The binder covers a largely helical face of the bacterial small ribosomal subunit protein bS20, where leucines and alanines lie among charged side chains. It is a nanobody, numbered sequentially along its chain rather than by an antibody scheme. All structures and binding effects here come from computation, not experiment.

Target sequence: MANTKSAEKRARAARHARQRNVSVKSSFRTLTKRFDELLDQDPAQAERMLPSVLSALDQAAGRGVIHANTAARRKSRLAARLRARLAEGTTENGGS

Starting nanobody: EVQLVESGGGLVQAGGSLRLFCAASGFTVSDYSMAWLRQAPGKRREWVALILLGGDTDYADSVKDRFTISRDNAKNTVSLQMNSLKPEDTAIYFCARIRAFAIDLWGQGTQVTVSS

In silico complex, binder last:
Amino acid sequence: MANTKSAEKRARAARHARQRNVSVKSSFRTLTKRFDELLDQDPAQAERMLPSVLSALDQAAGRGVIHANTAARRKSRLAARLRARLAEGTTENGGS
Amino acid sequence: EVQLVESGGGLVQAGGSLRLFCAASGFTVSDYSMAWLRQAPGKRREWVALILLGGDTDYADSVKDRFTISRDNAKNTVSLQMNSLKPEDTAIYFCARIRAFAIDLWGQGTQVTVSS
């Protein structure tokens, strides 16, 4: 806990920021885990969830909860995963 | 009835630019992830550009920084701006709608030919 008024104010602000950061990290982790589960079980529902997952990553990066590079890598991984599923659907067996 | 109709293809010199359009009927383009794919003679169809639900975009490495996919909700179209075109970009270009992470609707394609 803070020992001086100025230090107490800074400690209080840091606790609030840390609490918000933990909540934001937990929220997008929950969304991405749910998305991964749904992608195999119910792709239509996973698709509906996709904007929320991407928005959560953007919000976490915008608030500084994660680095912008972390958000970009996770978006890139999601996009690569979607591309793999799309390539499976667009690949012609005779296209040797 | 749902349709995708591509337009804007043609002949262009290497280094030139071309803009393709994909007009959607019977559904709203902003409700779906959308893609452009292409097929060159004797080659497999390959994806080119993807615009996800929410607006994020992704591109094949071969076209990155040269092509831009976008949506125009007022016109209910998806477009592909192609800059710095190369002969290797010569192909039939297809617009596609994505549903449940699969393509469920194709356009007929528009030919792009890049001369050296």

Q: How does changing the binder's Ile98 to Leu and Ala100 to Leu, both in CDR3, compare with the starting design?

A: It probably underperforms. Ile98 rests on target Leu86, while Ala100 sits against target Pro43 and Ala44 and makes a backbone hydrogen bond to Glu47. The variant cannot be placed reliably. Leucine may crowd the alanine's spot, but either substitution could be responsible.

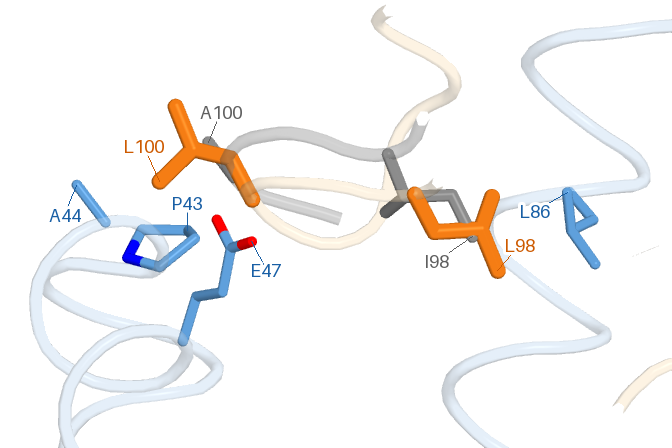
Ile98 to Leu and Ala100 to Leu near Pro43, Ala44, Glu47 and Leu86, with old side chains gray, new ones orange and target residues blue. The close-ups each come from a single predicted structure, whose polar contacts are dashed; only those that persist from model to model count as bonds in the text.

Q: Does Phe101 to Lys in CDR3 make the nanobody a weaker binder?

A: Yes, weaker by prediction. The ring nestles among target Phe35, Leu39, Pro43, Ala46, Glu47, Leu82 and Arg85. With lysine, no dependable binding position emerges, perhaps because a charged chain poorly replaces a flat ring in this mostly nonpolar pocket.

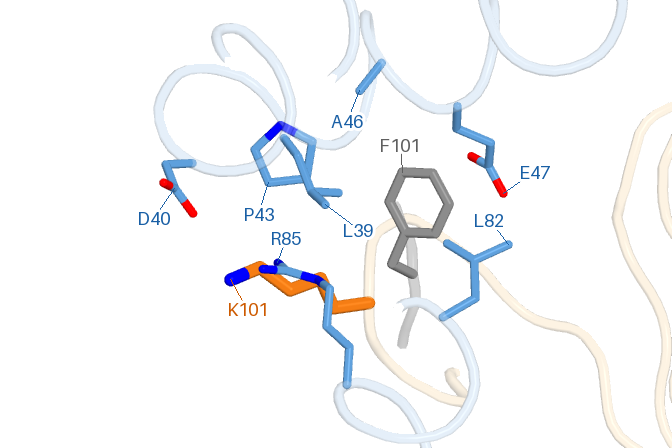
Phe101 to Lys, laid onto the earlier design's pose, near target Leu39, Pro43, Glu47 and Leu82.

Q: Is the variant with Leu50 to Gln in CDR2 a stronger binder or a weaker one?

A: Neither; it is predicted to bind about equally. The binder's leucine leans on target Leu86, whereas glutamine only grazes Ala79, Leu82, Arg83 and Leu86. Binder Ile103 also loses its hold on target Thr90. These contacts seem to count for little at this stage.

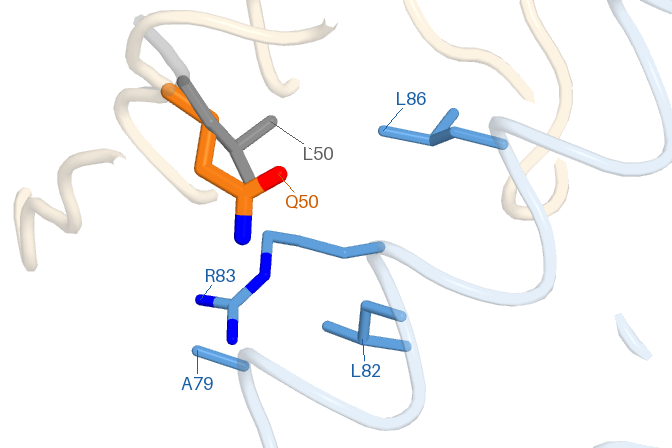
Binder Leu50 to Gln near target Ala79, Leu82, Arg83 and Leu86.

Q: Say we put Phe101 to Tyr into the binder. Gain, loss or no real change?

A: A predicted loss. Tyrosine only adds a hydroxyl to the ring that lies between target Leu39 and Leu82, yet the binding arrangement becomes uncertain. The pocket may lack room or a polar partner for that group.

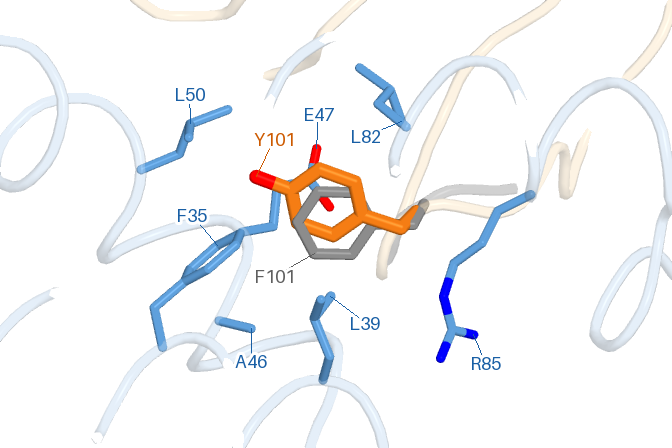
Phe101 to Tyr among target Phe35, Leu39, Leu50 and Leu82.

Q: What is the binding outcome of Leu53 to His in CDR2?

A: A computed reduction. Leucine lies against target Glu47 and Pro51, and the histidine variant has no trustworthy placement. A rigid, polar ring may fit the proline less well than an aliphatic side chain does.

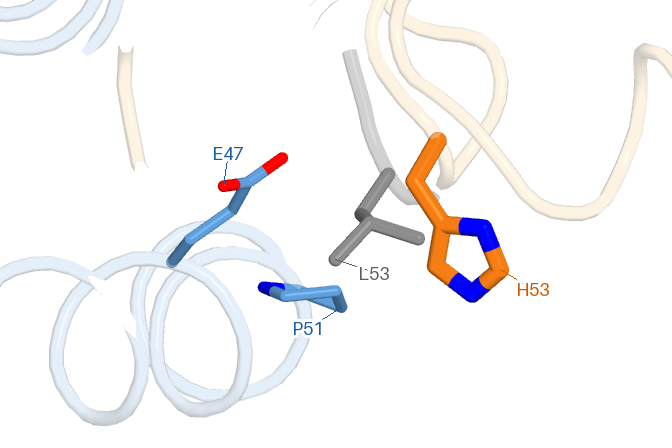
Leu53 to His beside target Glu47 and Pro51.

Q: After Asp56 to Ala in CDR2, does the binder attach better?

A: Yes, far better in the model, and this becomes the best design so far. Aspartate touches target Leu54 and forms a salt bridge with Lys75, but also sits near the like charge of target Asp58. Alanine contacts Leu54 and Lys75 without that repulsion. Binder Leu50, Leu52 and Asp58 gain contacts with target Arg83, Ala79 and Ala80, respectively, although framework Trp106 leaves Thr90. Removing a badly placed charge apparently outweighs losing the salt bridge.

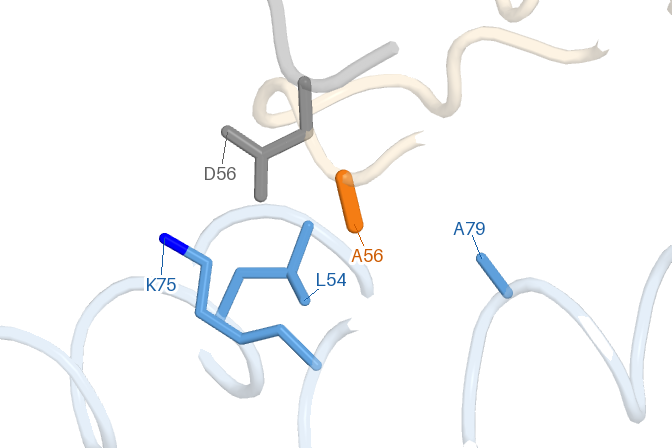
Asp56 to Ala near target Leu54, Lys75 and Ala79.

Q: How does Gly54 to Phe in the binder's CDR2 compare with the best design so far, which carries Ala56?

A: It probably underperforms by a wide margin. Glycine just brushes target Pro51 and Leu54, and with phenylalanine the model finds no convincing complex. The loop may need glycine's flexibility, or there may be no space for a ring.

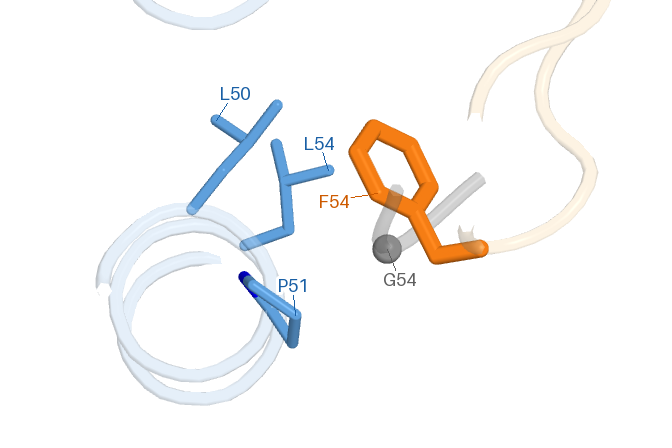
Binder Gly54 to Phe near target Leu50, Pro51 and Leu54.

Q: Does Ile103 to Phe in CDR3 weaken binding?

A: Yes, binding is predicted to weaken. Isoleucine now only skims target Thr90, while phenylalanine presses on both Thr90 and Leu86, and binder Phe101 gains contact with Arg85. However, binder Leu50 loses Leu86. The new ring may be displacing a more useful contact.

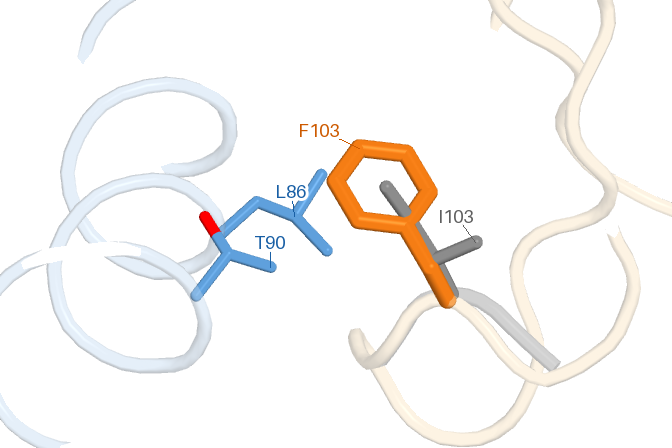
Ile103 to Phe beside target Leu86 and Thr90.

Q: With Ala56 in place, does the binder's Leu50 to Gln give a stronger binder or a weaker one?

A: A much weaker one, by prediction. Leucine now rests on target Arg83 as well as Leu86, whereas glutamine makes only glancing contact with Ala79, Leu82 and Leu86. Binder Ile103 gains Leu86, but binder Asp58 loses Ala80. A substitution that was neutral earlier is now costly, perhaps because the leucine has more to do.

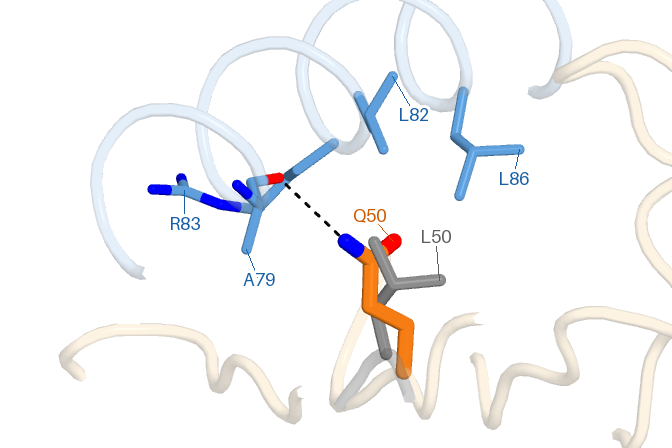
Binder Leu50 to Gln, in the Ala56 design, near target Ala79, Leu82, Arg83 and Leu86.

Q: Say we combine Leu52 to Phe in CDR2 with Phe101 to Lys. Gain, loss or no real change?

A: A large predicted loss. Leu52 contacts target Leu50, Ala79 and Leu82, and Phe101 fills the neighboring pocket. The variant's position on the target is unresolved. Lys101 was unfavorable alone and is the likelier cause, so this says little about Phe52.

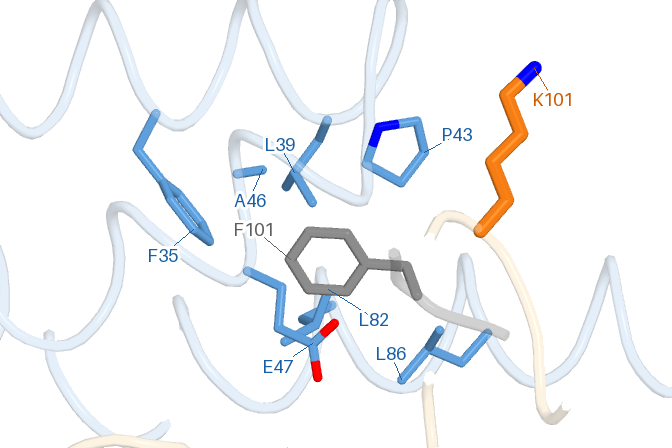
Phe101 to Lys near target Phe35, Leu39, Glu47 and Leu82.

Q: What does Phe101 to Ile do to binding?

A: It brings a steep computed reduction. The ring's contacts, from target Phe35 and Leu39 across to Leu50 and Leu82, give way to an uncertain fit. Being hydrophobic seems insufficient, as the shorter, branched isoleucine probably cannot fill the same space.

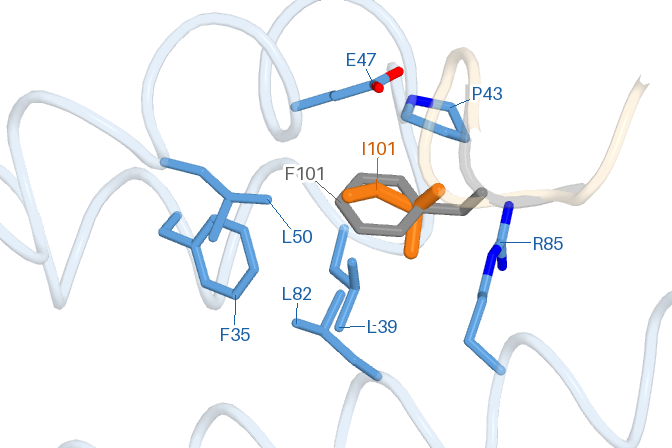
Phe101 to Ile among target Phe35, Leu39, Leu50 and Leu82.

Q: Does the binder attach better after Ala56 to Glu?

A: No, about as before in the model, so Ala56 stays. Both residues touch target Leu54 and Lys75. Negative charge is therefore tolerated here, possibly because glutamate's longer chain can hold it farther from target Asp58 than aspartate can.

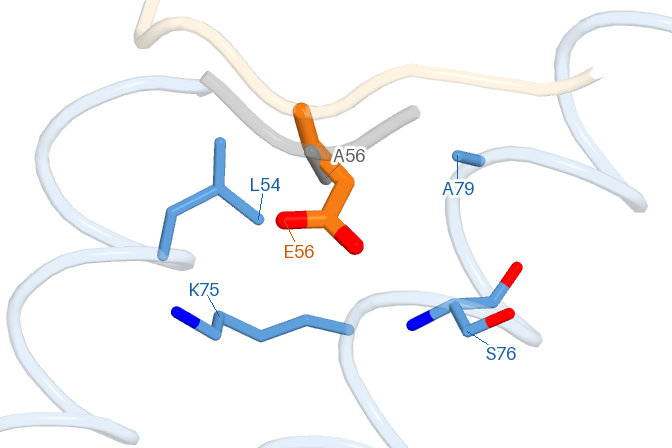
Ala56 to Glu near target Leu54, Lys75, Ser76 and Ala79.

Q: How does the binder's Asp58 to Arg, in CDR2, compare with the best design so far?

A: It probably does far worse. Aspartate lies against target Ala79 and Ala80 and forms a salt bridge with Arg83. The arginine variant has no reliable placement, plausibly because it brings a positive charge to an already arginine-rich helix.

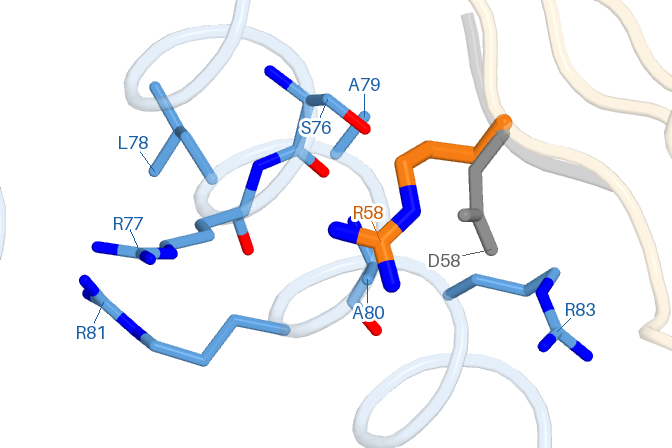
Binder Asp58 to Arg, laid onto the earlier design's pose, near target Arg77, Ala79, Ala80, Arg81 and Arg83.

Q: Does Phe101 to His make a weaker binder?

A: Yes, it is expected to be much weaker. Histidine keeps a ring, but a smaller, more polar one, and the fit against target Leu39, Ala46 and Leu82 is no longer dependable. The pocket seems to need both phenylalanine's shape and its nonpolar character.

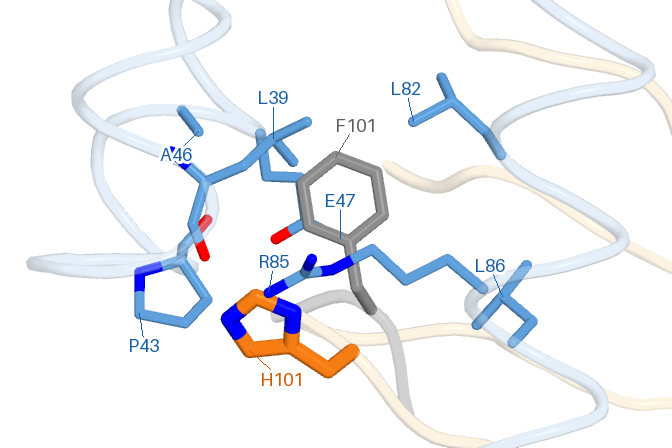
Phe101 to His, laid onto the earlier design's pose, near target Leu39, Pro43, Ala46 and Leu82.

Q: Is the binder stronger or weaker with its Leu50 changed to Trp?

A: Far weaker, as modelled. Tryptophan keeps target Leu86 and reaches Leu82 but gives up Arg83, and binder Asp58 loses Ala80. Glutamine in this design loses the same Arg83 and Ala80 contacts, suggesting that leucine's fit helps seat CDR2 against the helix.

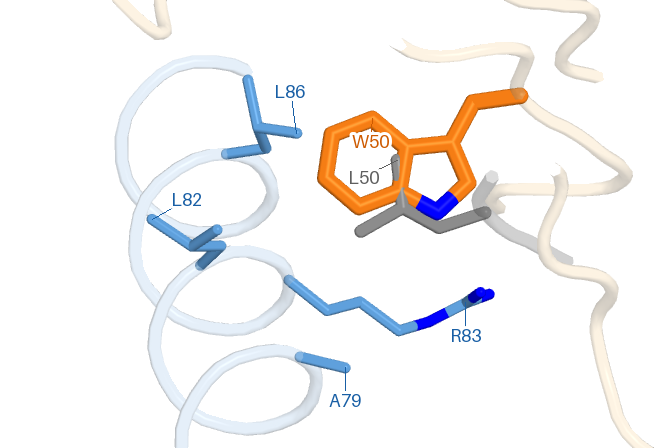
Binder Leu50 to Trp near target Ala79, Leu82, Arg83 and Leu86.

Q: Say we make both Leu52 to Phe and Asp58 to Trp in the binder. Gain, loss or no real change?

A: A predicted gain, and the pair joins Ala56 in the best design so far. Phe52 keeps leucine's partners, target Leu50, Ala79 and Leu82. Trp58 keeps Ala79, Ala80 and Arg83 but forfeits the salt bridge, and binder Phe101 loses target Leu50. The broad rings may cover this surface more fully, though neither substitution can be credited alone.

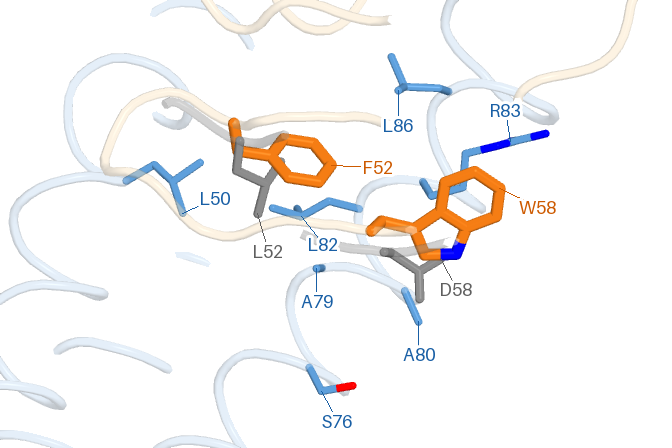
Leu52 to Phe and Asp58 to Trp against target Leu50, Ala79, Ala80, Leu82 and Arg83.

Q: What is the binding outcome of Ala56 to Leu?

A: A computed improvement, which is carried forward. Alanine at this point rests only on target Leu54, while leucine also reaches Lys75, Leu78 and Ala79. Although binder Trp58 loses Ala80, the longer side chain appears to fill a nonpolar hollow that alanine leaves open.

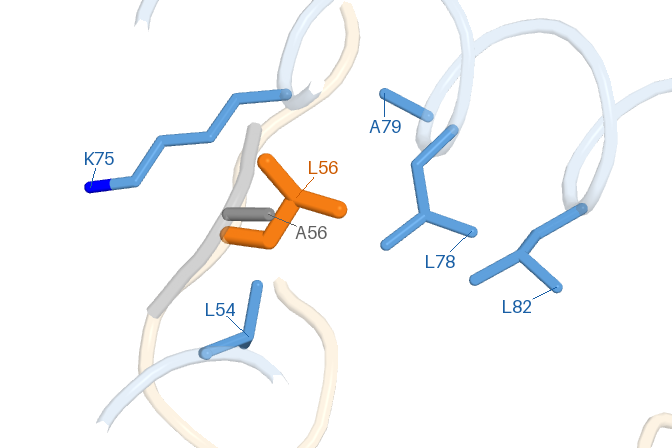
Ala56 to Leu among target Leu54, Lys75, Leu78 and Ala79.

Q: Does the binder attach better with Leu53 to Val in CDR2 and Ala102 to Ser in CDR3?

A: No, it is predicted to attach about as before, and neither is kept. Valine retains target Glu47 and Pro51 and adds target Leu50. Serine, like alanine, only brushes Leu86, and now also Gly89 and Thr90. Together, these modest changes appear to be tolerated without helping.

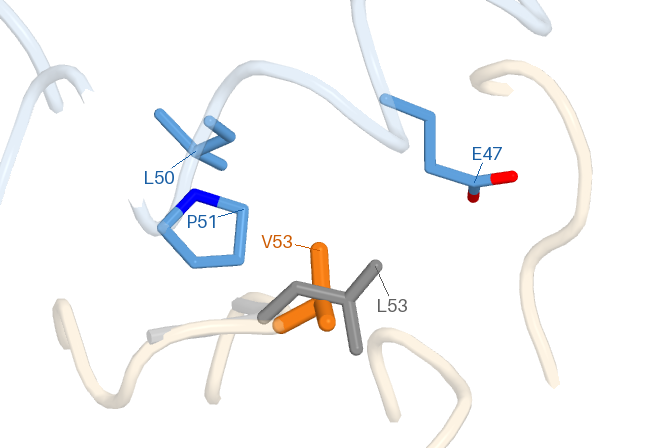
Leu53 to Val beside target Glu47, Leu50 and Pro51.

Q: How does Leu56 to Tyr compare with the best design so far?

A: It probably underperforms badly. Tyrosine keeps target Leu54 and Lys75 and hydrogen bonds to the backbone of Ser76, but loses Leu78 and Ala79. The binder shifts, with its Phe101 gaining target Phe35 and its Leu50 losing Leu86. The ring seems too bulky for the hollow, and the hydrogen bond does not compensate.

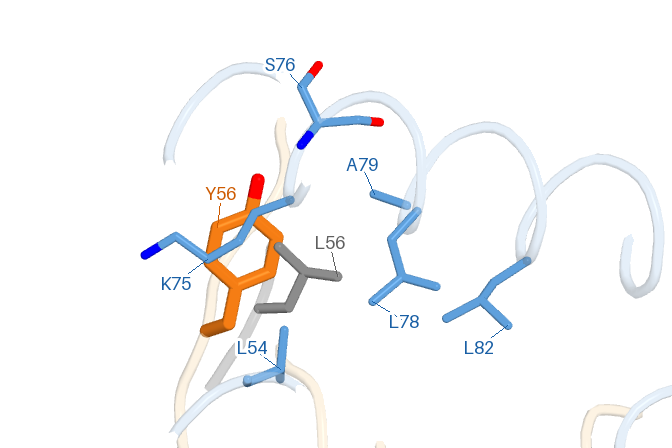
Leu56 to Tyr near target Leu54, Lys75, Ser76, Leu78 and Ala79.

The best design overall carries Leu52 to Phe, Asp56 to Leu and Asp58 to Trp. It is predicted to bind far better than the starting nanobody, with a confidently modelled interface.

Final sequence: EVQLVESGGGLVQAGGSLRLFCAASGFTVSDYSMAWLRQAPGKRREWVALIFLGGLTWYADSVKDRFTISRDNAKNTVSLQMNSLKPEDTAIYFCARIRAFAIDLWGQGTQVTVSS

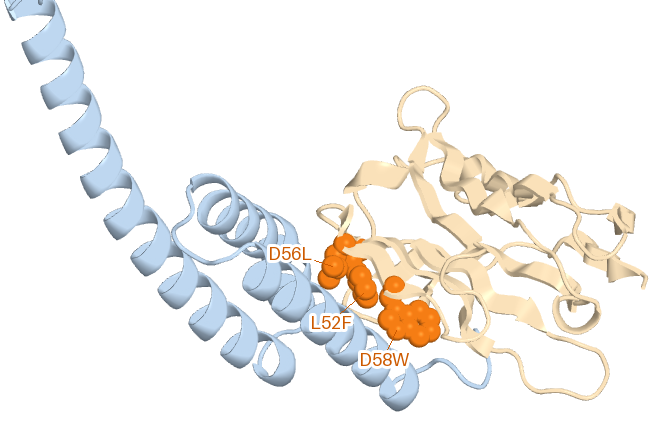
The final complex, with the target pale blue, the binder pale orange and side chains that differ from the start as orange spheres.

For this target, the predictions favor closely fitted nonpolar side chains. In CDR3, they favor Phe101 in the pocket around target Leu39, Pro43, Ala46 and Leu82, where Lys, Tyr, Ile and His all fare worse. Ala100 holds its backbone hydrogen bond to target Glu47, while Ile98 and framework Trp47 help cover Leu86.

In CDR2, they favor Leu50 against target Arg83 and Leu86, an aliphatic residue at 53 beside Pro51, and Gly54. Leucine does best at 56, between target Leu54 and Leu78, and the aromatic pair Phe52 and Trp58 spans target Leu50, Ala79, Leu82 and Arg83. Neither starting salt bridge needs to be kept. The predictions argue against Asp at binder position 56, Arg at 58, Gln at 50 in the improved interface, and rings at 50, 53, 54, 56 or 103, where added bulk does not bring a better fit.